Scientist: The target is a DUF559 domain-containing protein from Sphingomonadaceae.

Target sequence: MRAQPTPFEDKLWQQIRASRLGGLKFSRQIILGGFICDFVCRNLRLVIEIDGDTQERAHDAERDYALGRMGYQVLRFTNAEVGENLDGVLSTIVAAAKGRPSKAELLGGVTHPPAPSLGREGEQ

Starting nanobody, numbered sequentially along the chain: EVQLVESGGGLVQTGDSLRLSCAASGSISNILSSAWFRQAPGKQRELVARVFAGGLTYYADFAKVRFTISRDTAKQTVYLQMSSLRPEDTAVYYCAVQGPVGLYWGQGTQVTVSS

Co-folded model of the target and the binder:
């Protein structure tokens, strides 16, 4: 767990917390596959990461690949983008969310009271 | 398999202009954002500009006055218009496109600006 969030992580969080962005439920500092992720929408398997302008691309690629195998899409933005064009960041998050089926939609035809989601990805 | 293909790089002189293009080799539905990055020798890759979903743009400080990012949605092509080029703009320029199924990167195009 980080000792403190950055001001840019806090700035984005204030816009997305409590389902404020399009009704999407994000949680912060969630562990997925051994990685601490900045913001996660589990229902849509969407991860939002805020990185500094410099980063080690090889580590990010390995991390994103592992998350991708779990069914997650990763969107990455820089601190500068969050600070200087937050609306652009938010619009891209919303656009990504529109393209992703929920867990219920992936399971297709779920009829209650059948067993709840078993956590398996991509099955129909 | 979709690949991004950059073009328009080359050797130019200080003060010249170049337009970089990046086109997808196949159809990518629902492109979320398009961006240009650059990497000079011995330096880390840095974001130059991004066009977000909905059309808003971001520019790095060094690019704000001299560069313009744009998209042609019909052609699935993103452009970087570079003006008043300087030797410090010398780098490999990469495009990146975020689609609904993943991130696509180009292989890069060299821009070299001589004095």
């Amino acid at each position: 767990m980080r000792a403190q969030p950055t001001p840019f992580e806090d700035k984005l969080w204030q816009q997305i917390r409590a389902s404020r962005l399009g009704g999407l439920k994000f949680s912060r500092q969630i562990i997925l596959g051994g990685f601490i992720c900045d913001f996660v929408c589990r229902n849509l398997r969407l991860v939002i990461e805020i990185d500094g302008d410099t980063q080690e691309r090889a580590h990010d690629a390995e991390r994103d690949y592992a998350l991708g195998r779990m069914g997650y899409q990763v969107l990455r933005f820089t601190n500068a983008e969050v600070g200087e064009n937050l609306d652009g960041v938010l619009s891209t998050i919303v656009a990504a969310a529109k393209g992703r089926p929920s867990k219920a939609e992936l399971l297709g035809g779920v009829t209650h009271p059948p067993a709840p989601s078993l956590g398996r990805e991509g099955e129909q | 398999e979709v690949q991004l293909v950059e073009s328009g790089g080359g050797l130019v002189q200080t003060g010249d202009s170049l337009r970089l293009s990046c086109a997808a080799s196949g159809s990518i539905s629902n492109i979320l954002s398009s961006a240009w990055f650059r990497q000079a020798p011995g330096k880390q890759r840095e974001l130059v500009a991004r066009v977000f979903a909905g059309g808003l743009t971001y520019y790095a400080d060094f690019a704000k006055v001299r560069f313009t990012i744009s998209r042609d949605t019909a052609k699935q092509t993103v452009y970087l218009q570079m003006s008043s080029l300087r030797p410090e703009d010398t780098a490999v320029y990469y495009c990146a496109v975020q689609g609904p199924v993943g991130l696509y990167w180009g292989q890069g195009t060299q821009v070299t600006v001589s004095s």

All structures and outcomes here come from a structure prediction model; nobody has measured binding. The first variant carries L32Q, in CDR1. How does it compare with the starting design, which is the running best for now?

Colleague: The modelled interaction gets much weaker, so the starting design stays the running best. Leu32 packs against two target alanines, Ala95 and Ala96. With Gln32 the model no longer places this side chain with confidence. A likely reason is polarity: glutamine gives those small nonpolar residues a poorer partner than leucine does.

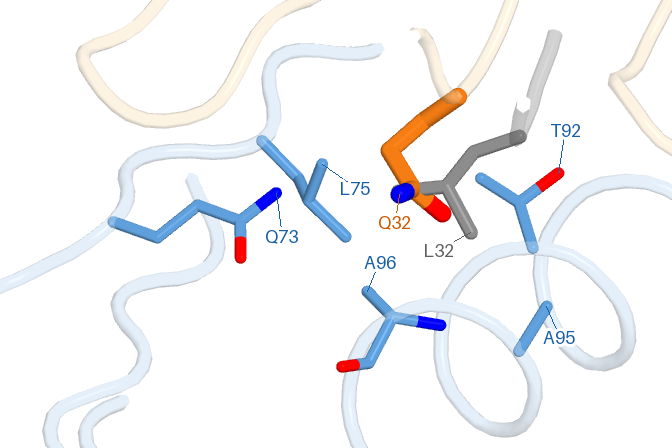
Close-up of L32Q, with the old side chain in gray, the new one in orange and target residues Gln73, Leu75, Thr92, Ala95 and Ala96 in blue. These views use one predicted model apiece and draw its polar contacts as dashes; a bond that most other predictions lack is treated as absent in the text.

Scientist: Next is F52E, in CDR2. What does the prediction say?

Colleague: It is predicted to be severely damaging, and the running best is unchanged. Phe52 touches a broad patch of the target: Phe77, Glu81, Asn85, Gly88 and Val89. Glu52 has no reliable position in the model. The swap puts a negative charge where an aromatic ring sat, close to the target's own Glu81, so charge repulsion probably contributes.

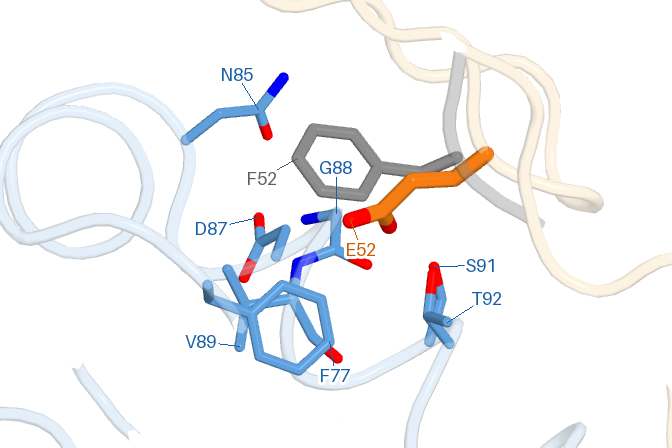
Close-up of F52E, laid onto the earlier design's pose, with target residues Phe77, Asn85, Asp87, Gly88, Val89, Ser91 and Thr92.

Scientist: Now a variant with two mutations, R50K in CDR2 and P100S in CDR3. Where does it land?

Colleague: Far behind the running best in the prediction, so neither mutation is kept. Arg50 packs on the target's Glu81 and forms a salt bridge with it, while Pro100 makes only marginal contact with Gln73 and the target's Arg100. In the variant, neither new side chain is placed confidently. Lysine keeps the positive charge, so charge alone doesn't explain the drop, and the pair can't tell us which mutation does the harm.

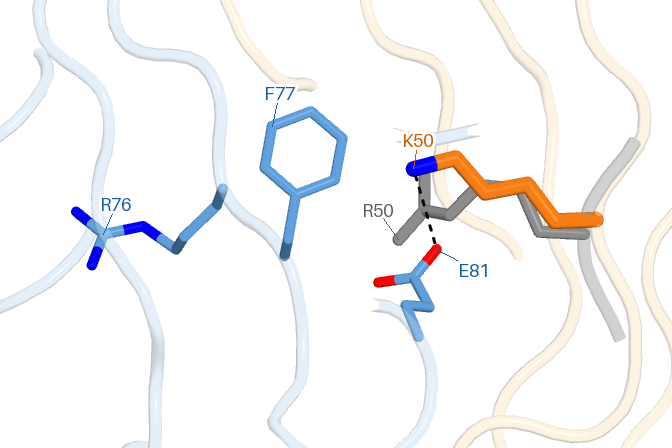
Close-up of R50K, with target residues Arg76, Phe77 and Glu81.

Scientist: And Q98R, in CDR3?

Colleague: Predicted affinity falls sharply, and the running best stands. Gln98 packs on the target's Leu75. Arg98 finds no dependable position there. My inference is that a full positive charge suits a greasy leucine less well than a neutral glutamine does.

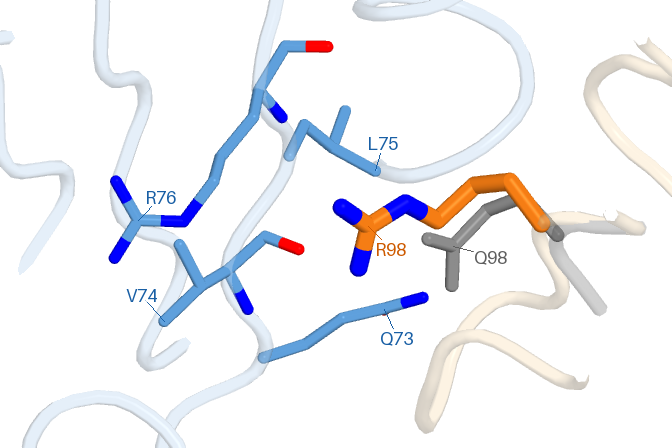
Close-up of Q98R, laid onto the earlier design's pose, with target residues Gln73, Val74, Leu75 and Arg76.

Scientist: Back to position 52 with F52M. Does methionine do the job of phenylalanine?

Colleague: Not fully: this variant is expected to be a weaker binder, by a clear but not drastic margin, and Phe52 stays. Met52 still packs on Phe77, Glu81, Gly88 and Val89 of the target, but loses Asn85. Elsewhere, the side chain of the binder's Gln98 gains a hydrogen bond to the backbone of the target's Val74, which evidently doesn't make up the difference. Methionine is nonpolar and fairly large, but it has no aromatic ring, and that may be what is missed.

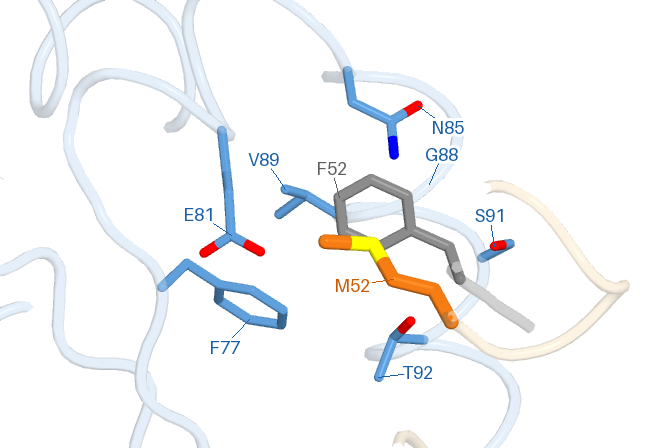
Close-up of F52M, with target residues Phe77, Glu81, Asn85, Gly88, Val89, Ser91 and Thr92.

Scientist: What about F52N together with P100V?

Colleague: The modelled interaction weakens greatly, and the running best doesn't move. Phe52 gives up its broad patch for an Asn52 that the model can't settle, and Val100 is just as uncertain in place of a proline that made little contact. Asparagine is small and polar, a plausible handicap beside Phe77 and Val89, but the two mutations came together, so the blame can't be assigned.

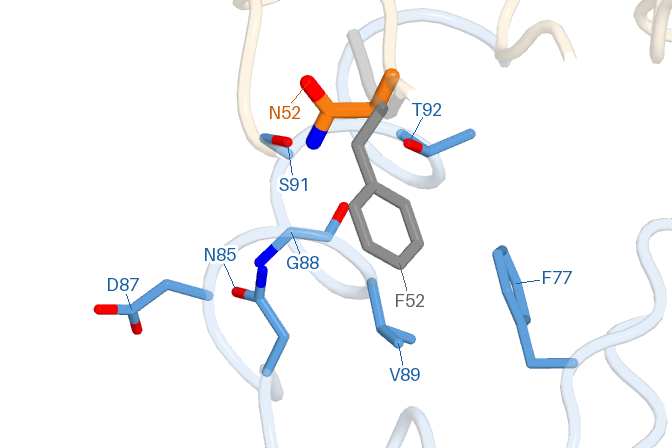
Close-up of F52N, laid onto the earlier design's pose, with target residues Phe77, Asn85, Asp87, Gly88, Val89, Ser91 and Thr92.

Scientist: One residue along in CDR2, there is A53F. How does that fare?

Colleague: It comes out ahead in the prediction, and A53F becomes part of the running best. Ala53 packs on the target's Thr92, and its backbone hydrogen-bonds to Ser91 and Thr92. Phe53 keeps all of that and also reaches Ala95. The pose shifts too, and the backbone of the binder's Pro100 picks up a hydrogen bond to Gln73. The larger nonpolar side chain probably helps by covering more of the target, though the shift may share the credit.

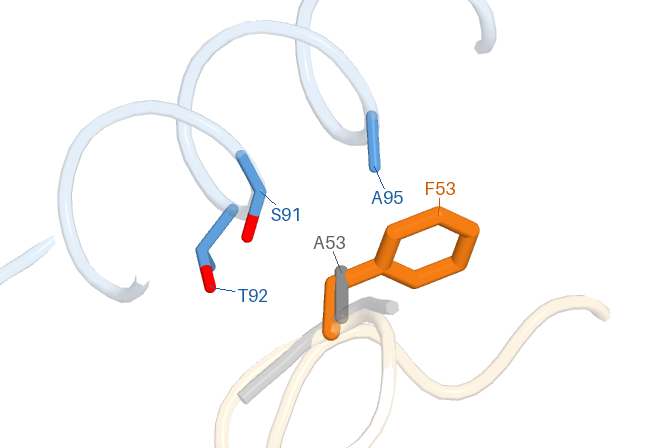
Close-up of A53F, with target residues Ser91, Thr92 and Ala95.

Scientist: With Phe53 in place, the next variant pairs F52L with P100Y. Better or worse?

Colleague: Much worse, as predicted, so both are dropped. Leu52 holds on to Phe77, Gly88 and Val89 but loses the Glu81 and Asn85 contacts that Phe52 makes. Tyr100 keeps the backbone hydrogen bond to Gln73 and adds packing on the target's Gly99. Leucine's smaller, non-aromatic side chain could account for the lost contacts, but the variant doesn't separate its effect from that of Tyr100.

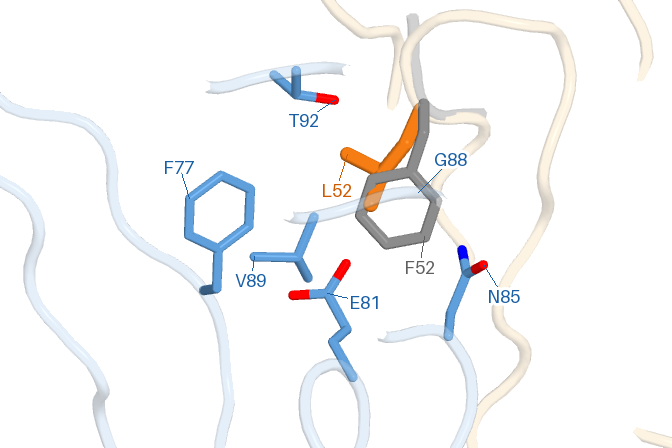
Close-up of F52L, with target residues Phe77, Glu81, Asn85, Gly88, Val89 and Thr92.

Scientist: T57I swaps a polar CDR2 side chain for a greasy one. What is its effect?

Colleague: Practically none: the mutation is predicted to be tolerated, and with no gain to show, the running best keeps Thr57. The contact here is a hydrogen bond from the binder's backbone to the target's Asn85, and Ile57 makes it as well. Since the side chain isn't what makes that bond, its change of polarity seems to matter little.

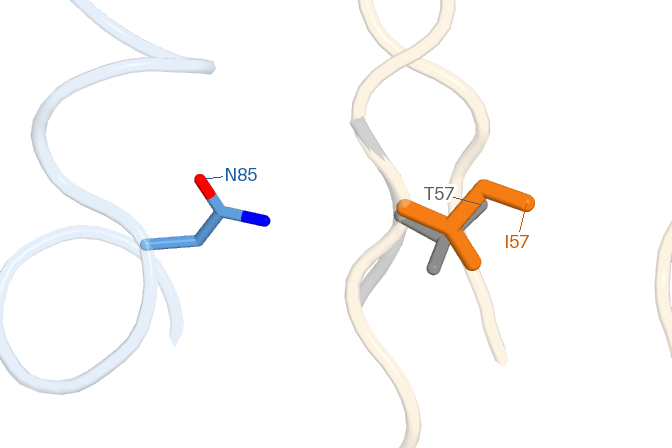
Close-up of T57I, with target residue Asn85.

Scientist: Then two more in CDR2, L56V and Y58L together.

Colleague: Predicted affinity drops a long way, and neither is carried forward. In the running best, Leu56 packs on Asn85, Asp87 and Gly88 of the target, and Tyr58 packs on Ala80, Glu81 and Glu84. Val56 and Leu58 both lack a confident placement. Valine is smaller than leucine, and leucine lacks tyrosine's ring and polar group, so either change could hurt; this variant alone can't say which does.

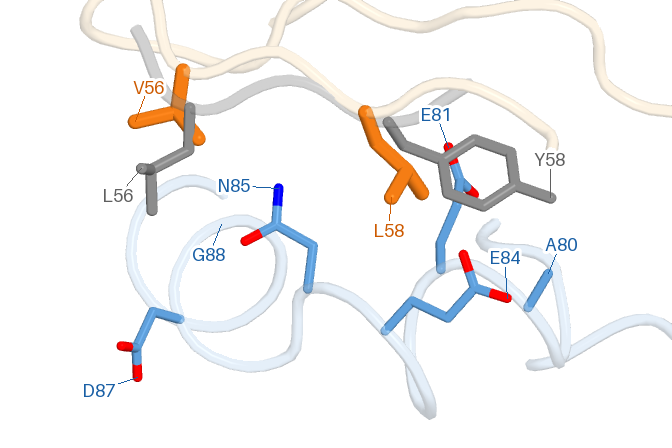
Close-up of Y58L and L56V, with target residues Ala80, Glu81, Glu84, Asn85, Asp87 and Gly88.

Scientist: In CDR1, S33K puts a long charged side chain where a small one was. Outcome?

Colleague: It is predicted to be badly damaging, and Ser33 remains. Serine makes only a glancing contact with the target's Thr92, so there was little to lose directly. Lys33, however, has no trustworthy position in the model. The position may simply not accommodate so much extra size, though the contacts don't prove it.

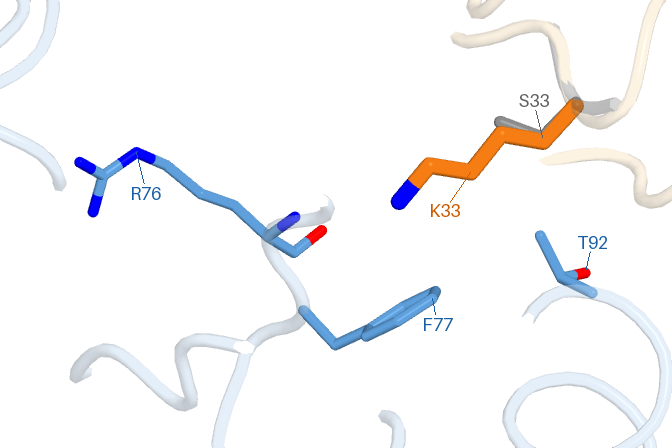
Close-up of S33K, laid onto the earlier design's pose, with target residues Arg76, Phe77 and Thr92.

Scientist: Next, two side chains are cut back to glycine: L56G in CDR2 and Q98G in CDR3.

Colleague: This one is expected to be a far weaker binder, so the running best holds. Gly56 barely reaches Asn85, and the packing on Asp87 and Gly88 is gone. Gly98 has no lasting contact with the target, where Gln98 packed on Leu75. The pose shifts as well, and Pro100's backbone loses its hydrogen bond to Gln73. One thing that might have helped, the separation of the binder's Arg45 from the like-charged Arg57 of the target, doesn't rescue it. Glycine has no side chain to pack with, which fits the loss at both positions, but their shares are unknown.

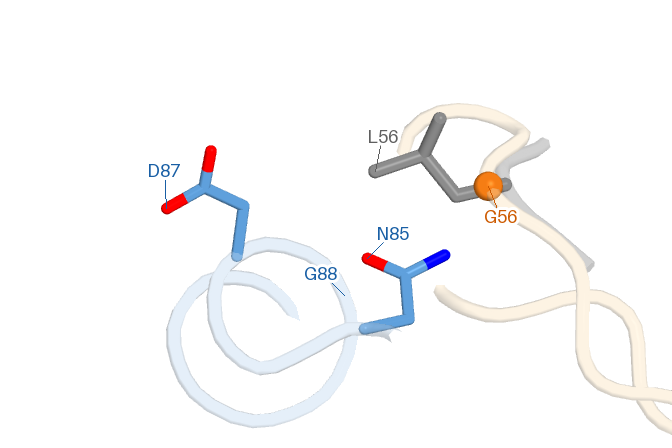
Close-up of L56G, with target residues Asn85, Asp87 and Gly88.

Scientist: And Y58T with P100E?

Colleague: It falls far behind in the prediction, and both mutations are left out. Tyr58's packing on Ala80, Glu81 and Glu84 is replaced by a Thr58 without a clear pose, and Glu100 is equally unsettled. Threonine is much smaller than tyrosine and has no ring, a reasonable suspect, but P100E adds a negative charge at the same time, so the cause stays open.

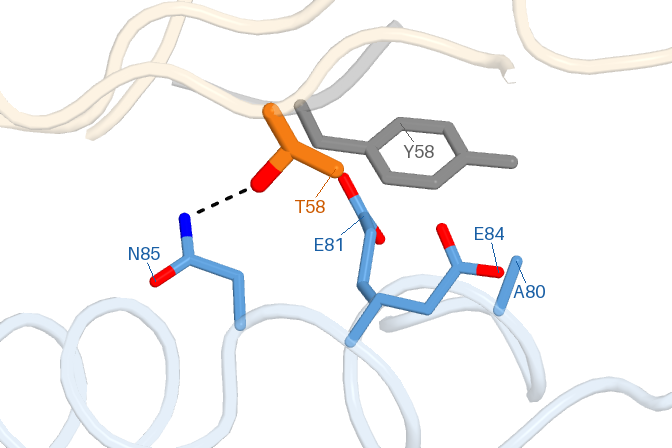
Close-up of Y58T, with target residues Ala80, Glu81, Glu84 and Asn85.

Scientist: Y58L now appears by itself. Does that clear up the earlier pair?

Colleague: In part. On its own, Y58L still weakens the modelled interaction severely, so Tyr58 stays. Leu58 again has no confident placement against Ala80, Glu81 and Glu84. Leucine is nonpolar and not small, so grease alone doesn't seem to be enough here; the missing aromatic ring is a likelier explanation.

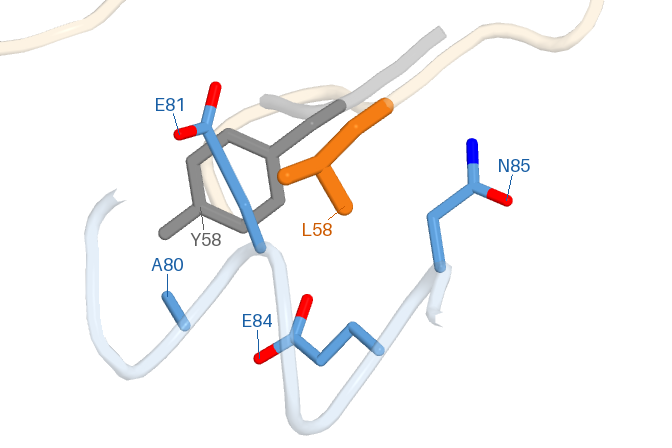
Close-up of Y58L, with target residues Ala80, Glu81, Glu84 and Asn85.

Scientist: The same position takes tryptophan in the next variant, Y58W, alongside its neighbor Y59I. What happens?

Colleague: The modelled interaction gets stronger, and both mutations join the running best. Trp58 keeps the packing on Ala80, Glu81 and Glu84 and adds a hydrogen bond to Glu84. Residue 59 only grazes Glu84, as tyrosine or as isoleucine. The contacts therefore point to tryptophan, which is aromatic and can also hydrogen-bond, but no variant tests the two mutations apart.

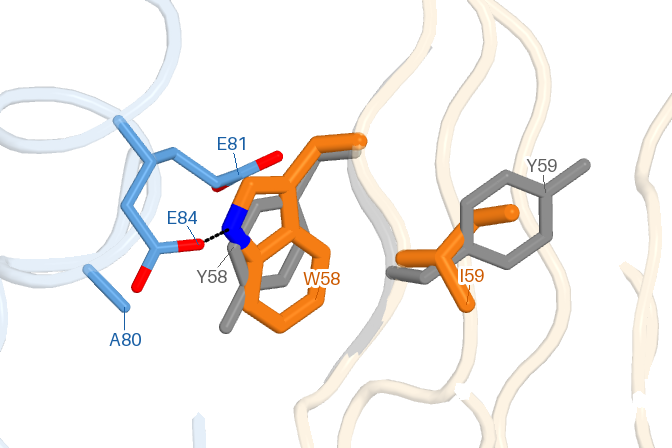
Close-up of Y58W and Y59I, with target residues Ala80, Glu81 and Glu84.

Scientist: Now L56V alone, on this updated running best.

Colleague: It is predicted to be heavily damaging, and Leu56 is retained. Leu56 packs on Asn85, Asp87 and Gly88; Val56 only brushes Asn85. Both side chains are nonpolar, so the likely difference is size: valine is smaller and seems to leave the contact unfilled.

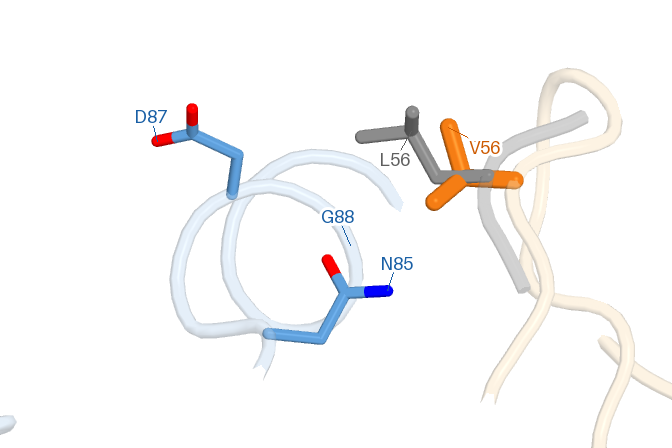
Close-up of L56V, with target residues Asn85, Asp87 and Gly88.

Scientist: Which design is the overall best, then?

Colleague: The one with A53F, Y58W and Y59I. It is predicted to be a far stronger binder than the starting design, and its modelled interface is confident. Whether it really binds is unknown.

Final design: EVQLVESGGGLVQTGDSLRLSCAASGSISNILSSAWFRQAPGKQRELVARVFFGGLTWIADFAKVRFTISRDTAKQTVYLQMSSLRPEDTAVYYCAVQGPVGLYWGQGTQVTVSS

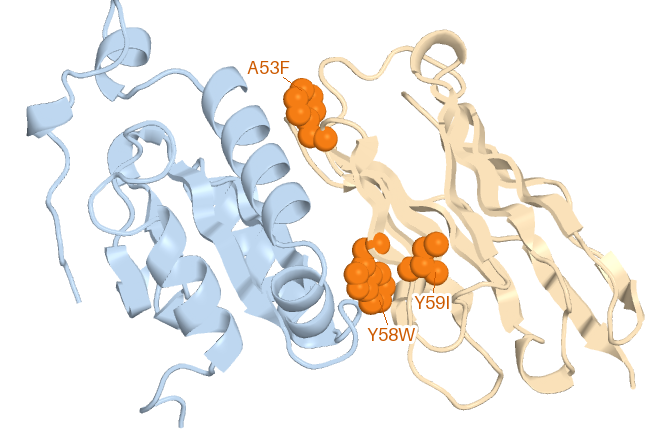
The whole final complex, with the target in pale blue, the binder in pale orange and the side chains that differ from the start as orange spheres.

Scientist: So what does this target want from a binder?

Colleague: The predictions favor a CDR2 rich in large nonpolar and aromatic side chains. Position 52 is best as phenylalanine, set against Phe77, Glu81, Asn85, Gly88 and Val89 of the target. Methionine alone costs something and glutamate alone a great deal; leucine and asparagine also did badly, but only in company with changes at position 100. Position 53 favors phenylalanine over alanine, for its reach to Thr92 and Ala95. Position 56 needs leucine's full size, since valine alone falls well short.

Position 58 favors an aromatic side chain facing Ala80, Glu81 and Glu84. Tryptophan looks better than tyrosine, with the caveat that Y59I came along with it, and leucine does poorly. At position 57 the backbone makes the contact with Asn85, so threonine and isoleucine serve equally well.

Charge matters as well. The target's Glu81 and Glu84 are paired with the binder's Arg50 and Lys64. Keeping both is sensible, though Lys64 was never varied and Arg50 was changed only together with Pro100.

Around CDR2, the predictions favor a nonpolar leucine at position 32 against Ala95 and Ala96, a small residue at 33, and a neutral glutamine at 98 against Leu75. At position 100 the backbone bond to Gln73 is worth preserving, but every change there came with another mutation, so proline's own value is unsettled.

What to avoid, by the same predictions: a negative charge at 52, a long positive one at 33 or 98, a polar side chain at 32, and trimming at 56.